Q: The target is a bacterial copper-binding protein of the cupredoxin family: MPRTRRALAALALFAALAWLTPAAQAGDTAITIDNFSFTPARVTVPAGTHVVWTNRDDIPHTVTSDDKPRTLKSSPLDTGDQYSMTFDKPGTYAYFCSLHPHMQGTVVVQ

The starting design is a 76-residue minibinder: ELEDKYSPKMQKSMEKLEEAMYEFMEFVRSGGKNEASGFDKQDEEELKETRELFKKYYKKFKDPEVKEEFEKFFNQ

Predicted structure:
């Protein structure tokens, strides 16, 4: 029985350490559009993650990728509107607001 | 007095919007699409959409010189 107790204790410790990484970030990933910025500007997620942008500015913004053809292309998002995408393929997805090309963000899918 | 001040947050938003609209106008006026060798139909679509969004907001500016300049640009 001592072997099983040590294994359980090790699993509990790893579960606590693993919890620091995946559970807080494993659900939908939220990106806030506020003050002419994407927050967080760079996010790293596992493949299969559903990412949701919410516009909290009092003017519209877009989520528009620079690839061709575009992977991300929202319509104009009014205040409170959302855009979402599930990222199934690993890769780096750079995007911007088409009204404000200086507003840039990145989703890194692993 | 009722067209009054925007809140501080809204005032900052309007200032950033004004700056963005001036940058957009400068890009169009300087012939930016003539100099952009990679400018394609996807880029034209973005400019068209951006123009329509800015056109929706220029009426909210209170400075009459700013408002008139944008009105001239969008109505040409």
């Amino acid at each position: 029985m001592p072997r099983t107790r040590r294994a359980l204790a090790a699993l509990a410790l790893f579960a606590a350490l693993a919890w620091l990484t995946p559970a807080a970030q494993a659900g939908d990933t939220a990106i806030t559009i506020d003050n002419f910025s994407f927050t967080p500007a760079r996010v790293t997620v596992p493949a299969g993650t559903h990412v949701v942008w919410t516009n909290r500015d009092d003017i519209p913004h877009t989520v528009t990728s620079d690839d061709k053809p575009r992977t991300l292309k929202s319509s104009p998002l009014d205040t409170g509107d959302q855009y979402s995408m599930t990222f199934d393929k690993p890769g780096t997805y750079a995007y911007f607001c088409s009204l404000h090309p200086h507003m840039q963000g990145t989703v890194v899918v692993q | 007095e009722l067209e009054d001040k925007y809140s501080p947050k809204m005032q900052k938003s309007m200032e950033k919007l004004e700056e963005a609209m001036y940058e957009f106008m400068e890009f169009v006026r300087s012939g930016g699409k003539n100099e952009a060798s990679g400018f394609d139909k996807q880029d034209e679509e973005e400019l068209k959409e951006t123009r329509e969004l800015f056109k929706k907001y220029y009426k909210k500016f209170k400075d009459p010189e700013v408002k008139e300049e944008f009105e001239k640009f969008f109505n040409q």

How does it sit?

A: Every structure and binding change here is computed, not measured. On binder helix 1, Lys9 forms a salt bridge with target Asp34, while Met10, Lys16, Leu17 and Ala20 rest against target Asp58, Phe36, Ile59 and His100, respectively. A binder loop meets target Lys68 and Arg70. Helix 2 pairs glutamates with target Arg70 and Lys73, and covers target Pro60, Pro76 and Leu99.

Q: Binder Glu46 pairs with target Arg70 and Lys73 and hydrogen-bonds to target Ser98; binder Leu53 touches target Pro76 and Leu99. How do E46K and L53F affect the thermodynamic favourability of binding?

A: It is predicted to go down, with no reliable placement. Lysine probably repels the basic patch, though either substitution could be responsible.

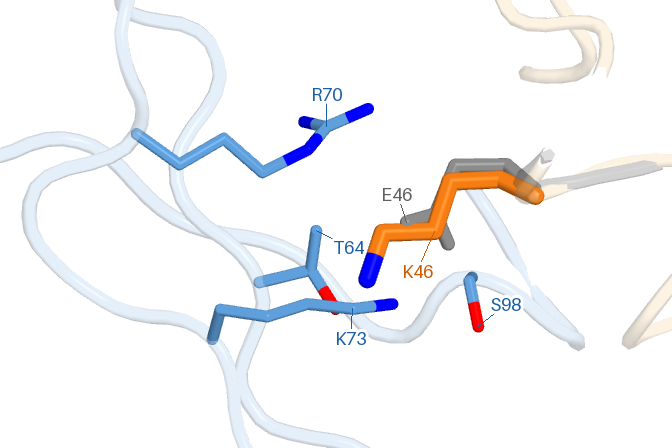
E46K is overlaid on the earlier pose near target Arg70, Lys73 and Ser98, with the old side chain gray, the new orange and the target blue. The close-ups each come from a single predicted structure, whose polar contacts are dashed; the discussion ignores those that don't recur across predictions.

Q: Binder Ser13 grazes target Phe36 and Asp58, Asp43 grazes target Lys68, and Tyr57 covers target Pro60. Do S13A, D43W and Y57P sacrifice binding strength?

A: Yes, predicted strength is sacrificed, and the pose becomes uncertain. Among other possibilities, proline may disrupt helix 2.

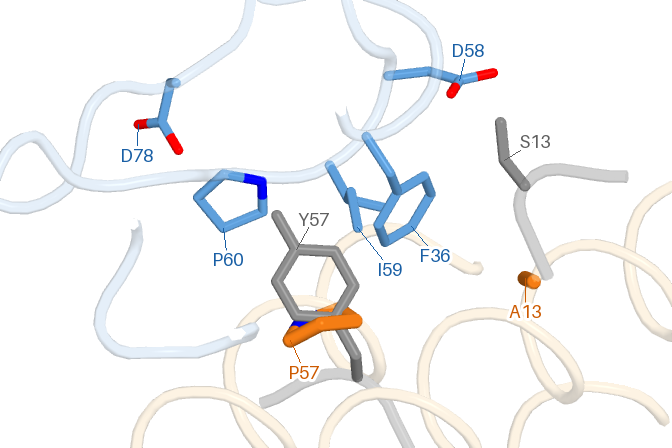
S13A and Y57P are overlaid on the earlier pose near target Phe36, Asp58 and Pro60.

Q: Is this binder improved by S13A, K16Q and L17F, where helix 1 meets target Phe36, Asp58 and Ile59?

A: It appears not; modelled binding worsens. No dependable pose emerges to explain why.

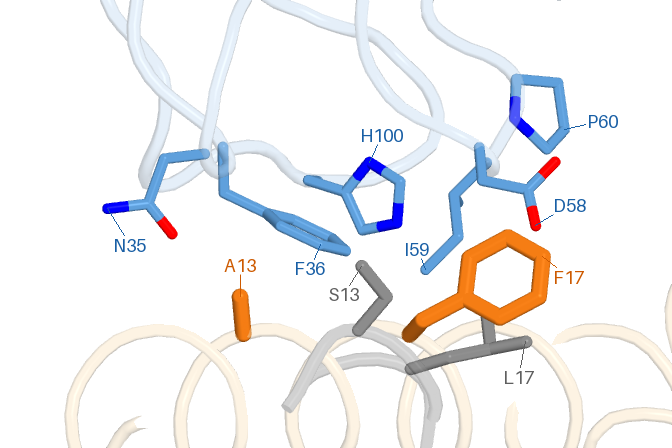
L17F and S13A appear with target Phe36, Ile59 and His100.

Q: Binder Met10 lies against target Asp58. How does M10E affect the favourability of binding?

A: It goes down in the prediction, leaving the placement unclear. The two carboxylates would plausibly repel each other.

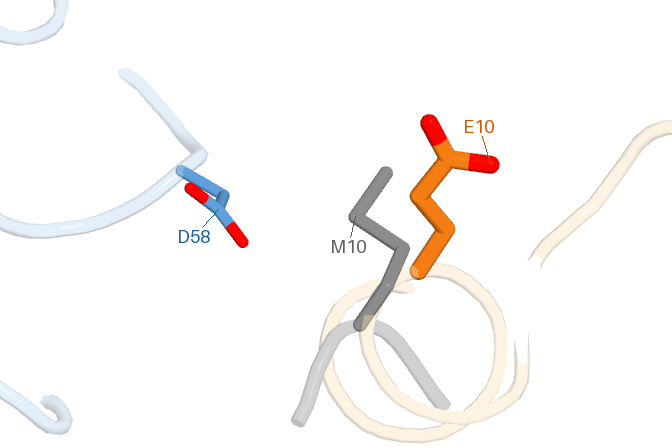
M10E appears beside target Asp58.

Q: Val66, on binder helix 3, has no consistent target contact. Does V66A sacrifice strength?

A: No, predicted strength is about the same. Alanine makes no steady contact either, which likely explains it. The starting design stays.

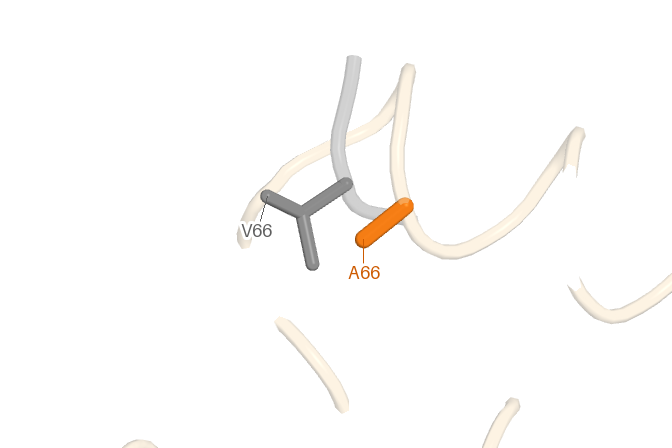
V66A appears with no target residue nearby.

Q: Asp43, in the binder loop, brushes target Lys68. Is the binder improved by D43E?

A: It appears not; computed binding worsens and the pose is unreliable. The charge is unchanged, so the extra length may matter.

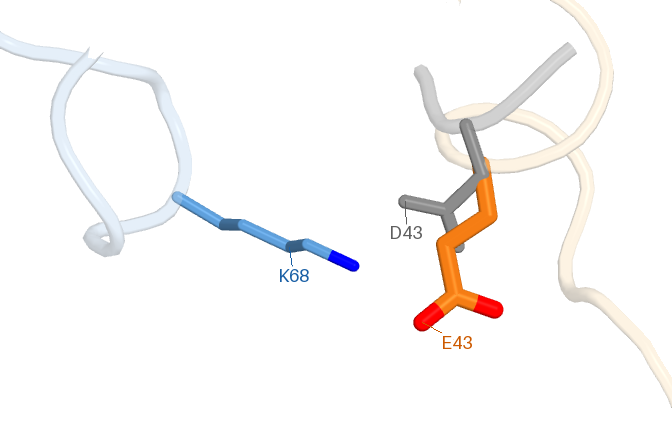
D43E appears beside target Lys68.

Q: Binder Gln42 touches target Lys68 and Arg70 and hydrogen-bonds to target Asp67's backbone. What does Q42Y do to favourability?

A: It is predicted to rise. Tyrosine lies against target Phe96 and Ser98, bonding to the latter's backbone. The loop gains contacts with target Pro101, His102 and Arg70, although binder Asp40 and Glu46 lose salt bridges to target Lys68 and Lys73. The ring probably anchors the loop on a less polar surface. This becomes the best design so far.

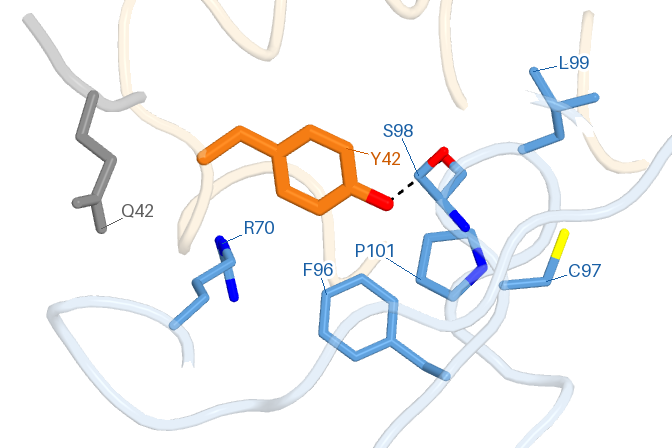
Q42Y appears near target Phe96, Ser98 and Pro101, with the old binder overlaid on the new pose.

Q: In that design, binder Met10 and Phe54 touch target Asp58 and Leu99. Do M10A and F54W sacrifice strength?

A: Yes, expected strength falls. Both contacts persist, and binder Ser13 gains a hydrogen bond to target Asp57, so the contacts don't explain the loss.

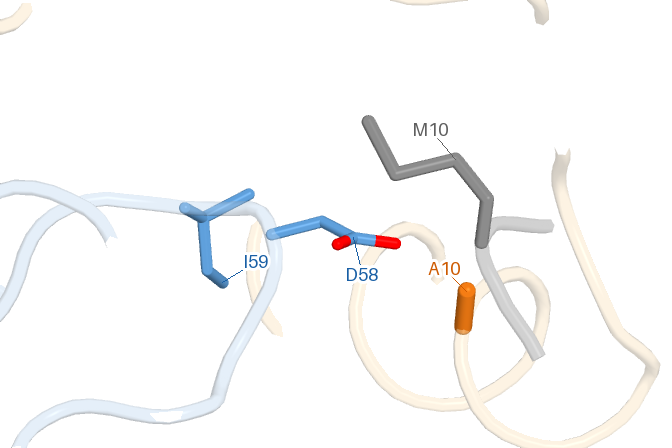
M10A appears with target Asp58 and Ile59.

Q: Binder Lys9, Lys16 and Ala20 meet target Asp34, Phe36 and His100. Do K9D, K16Y and A20G improve the binder?

A: Apparently not; predicted binding worsens. Tyr16 keeps its contact, but Asp9 loses the salt bridge and Gly20 only skims the target. Charge reversal and a more flexible helix may both contribute.

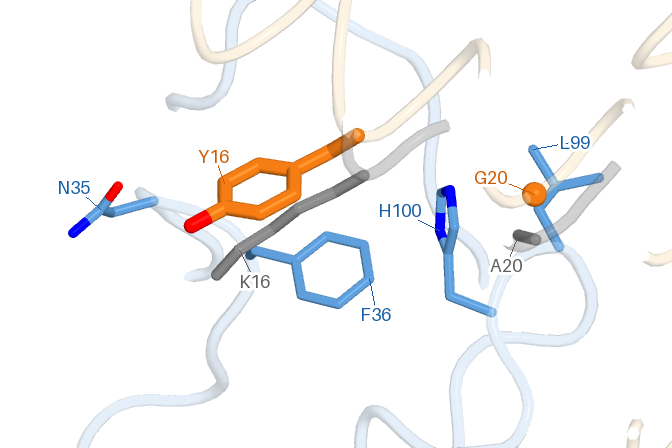
K16Y and A20G appear with target Phe36, Leu99 and His100.

Q: Binder Leu17 now only grazes target Phe36 and His100. How does L17Q affect favourability?

A: It goes up sharply in the prediction. Gln17 hydrogen-bonds to target His100, though binder Ala36 loses its backbone bond to target His102. An amide seems to suit the polar histidine ring better than a loosely fitting leucine. This is now the best design so far.

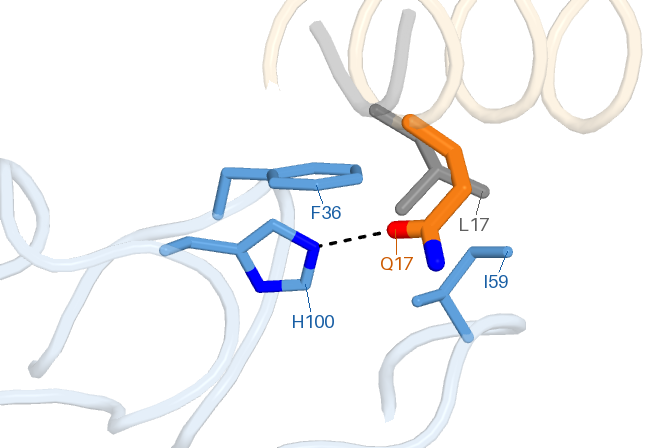
L17Q appears with target Phe36, Ile59 and His100.

Q: Binder Ser13 touches target Phe36 and Ile59 and bonds to target Asp58. Binder Asp43 brushes target Lys68, and Glu46 pairs with target Lys68 and Arg70. Do S13T, D43S and E46N cost strength?

A: Yes, modelled strength drops. Ser43 and Asn46 hydrogen-bond to target Asp66, and Asn46 also to target Arg70. That probably cannot repay the lost salt bridges and the hydrogen bond that Thr13 lacks.

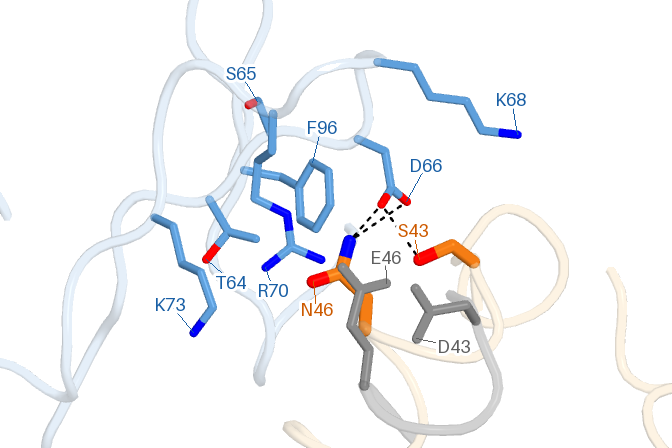
E46N and D43S appear with target Asp66, Lys68 and Arg70.

Q: Binder Met10 touches target Asp58, Gln17 bonds to target His100, and Lys41 pairs with target Asp66. Is the binder improved by M10N, Q17N and K41M?

A: It appears not; predicted binding is far worse. Asn17 keeps the histidine bond, but Asn10 scarcely reaches the target, Met41 loses the salt bridge, and other helix 1 contacts disappear. These losses may add up.

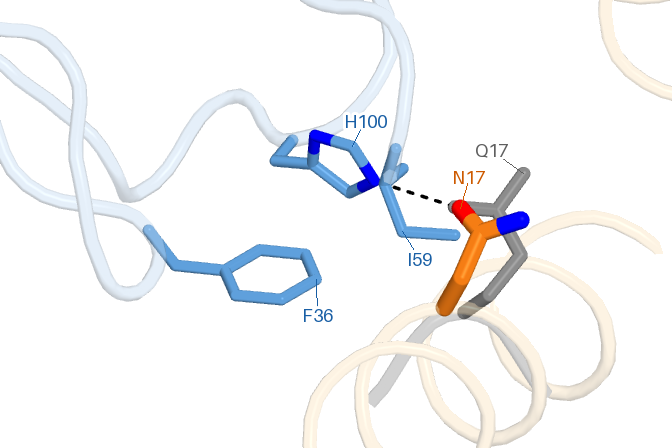
Q17N appears with target Phe36, Ile59 and His100.

Q: Binder Met10 meets target Asp58 through both packing and a backbone hydrogen bond. How does M10H alone affect favourability?

A: It is computed to fall. Histidine hydrogen-bonds to that aspartate but loses the packing, suggesting that methionine's flexible bulk matters more than a polar side chain.

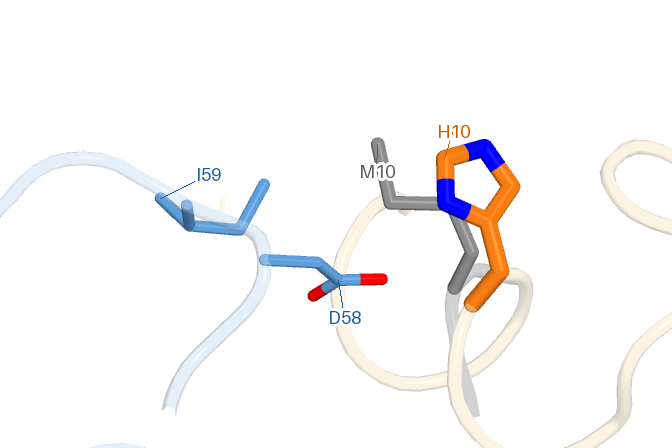
M10H appears with target Asp58 and Ile59.

Q: Binder Lys9 pairs with target Asp34 and Asp57 and touches target Asp58. Does K9L sacrifice strength?

A: Yes, according to the prediction. Leucine merely brushes target Asp58, and both salt bridges vanish. This acidic patch apparently needs a positive partner.

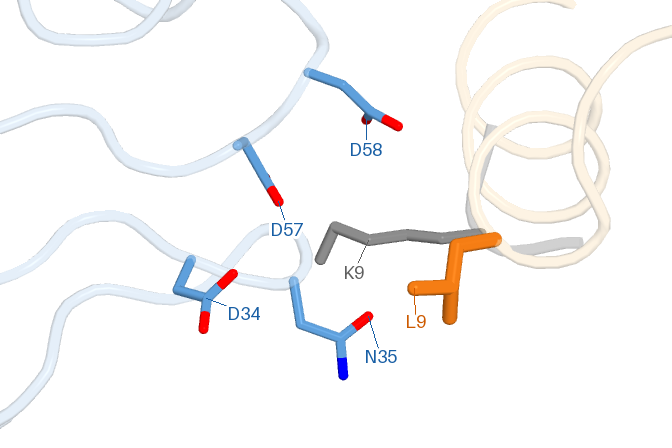
K9L appears with target Asp34, Asp57 and Asp58.

Q: Binder Gly38 grazes target Pro101, Phe39 rests on it, and Lys41 pairs with target Asp66. Do G38L, F39Y and K41H improve the binder?

A: It appears not; predicted binding hardly changes. Leu38 contacts target Pro101 and His102 and Tyr39 stays on the proline, but His41 loses the salt bridge. The effects may cancel, and none of these substitutions is kept.

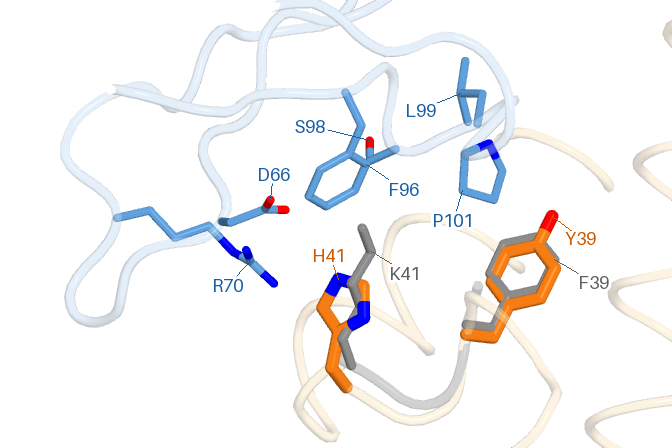
F39Y and K41H appear with target Asp66, Arg70 and Pro101.

Q: G38A and K41N alter those same contacts with target Pro101 and Asp66, while R51F changes a helix 2 residue with no steady target contact. How is favourability affected?

A: It is predicted to go up, and all three carry forward. Ala38 rests against target Pro101, Asn41 trades the salt bridge for a backbone hydrogen bond with target Lys68, and Phe51 still has no steady contact. The added packing may help, but no substitution is isolated.

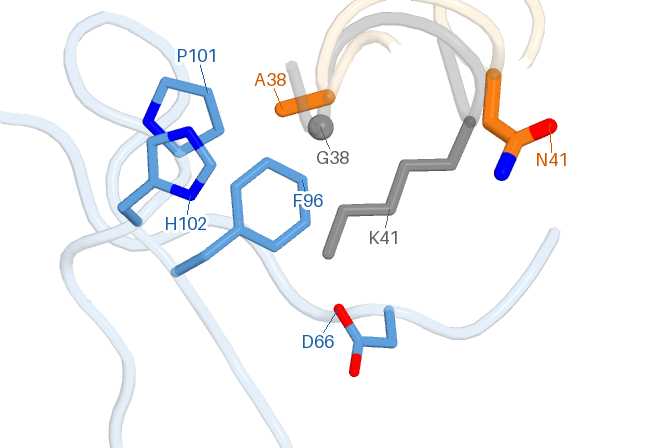
K41N and G38A appear with target Asp66, Pro101 and His102.

Q: Binder Asn41 has that bond to target Lys68, and Phe54 lies on target Leu99. Do N41K and F54Y sacrifice strength?

A: No, predicted strength improves, and both are kept. The restored Lys41 pairs with target Asp66, touches target Phe96 and makes a backbone bond with target Arg70. Tyr54 still covers target Leu99 and adds a hydrogen bond to its backbone, presumably through the hydroxyl. Either substitution could supply the gain.

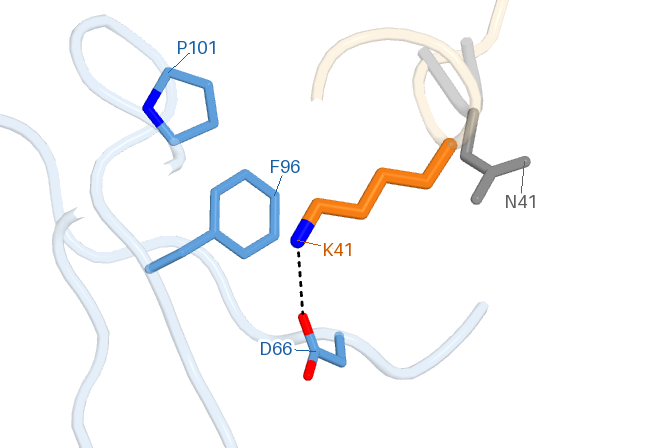
N41K appears with target Asp66, Phe96 and Pro101.

Q: Which design is best overall?

A: The one carrying L17Q, G38A, Q42Y, R51F and F54Y. Its interface is confidently modelled, and it is predicted to bind far better than the start: ELEDKYSPKMQKSMEKQEEAMYEFMEFVRSGGKNEASAFDKYDEEELKETFELYKKYYKKFKDPEVKEEFEKFFNQ

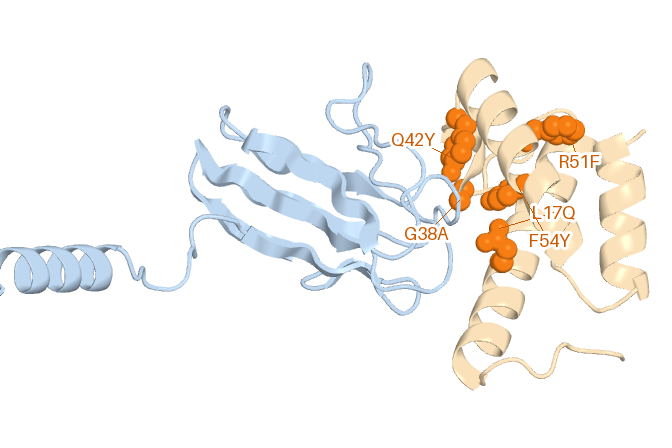
The final complex shows the target in pale blue, the binder in pale orange and the changed side chains as orange spheres.

Q: What does this target want from a binder?

A: The predictions favour a positive charge at binder position 9 for target Asp34 and Asp57, methionine at 10 against target Asp58, and especially glutamine at 17 for target His100. In the loop, they favour tyrosine at 42 against target Phe96 and Ser98, and aspartate over glutamate at 43.

With less certainty, since these were changed in groups, they favour alanine at 38 on target Pro101, lysine at 41 for target Asp66, glutamate at 46 for target Lys68 and Arg70, and tyrosine at 54 on target Leu99. Binder Leu53 and Tyr57 cover the neighbouring nonpolar surface.

They argue against placing like charges together, trading packing at position 10 for polarity and, probably, putting proline or glycine in the contacting helices.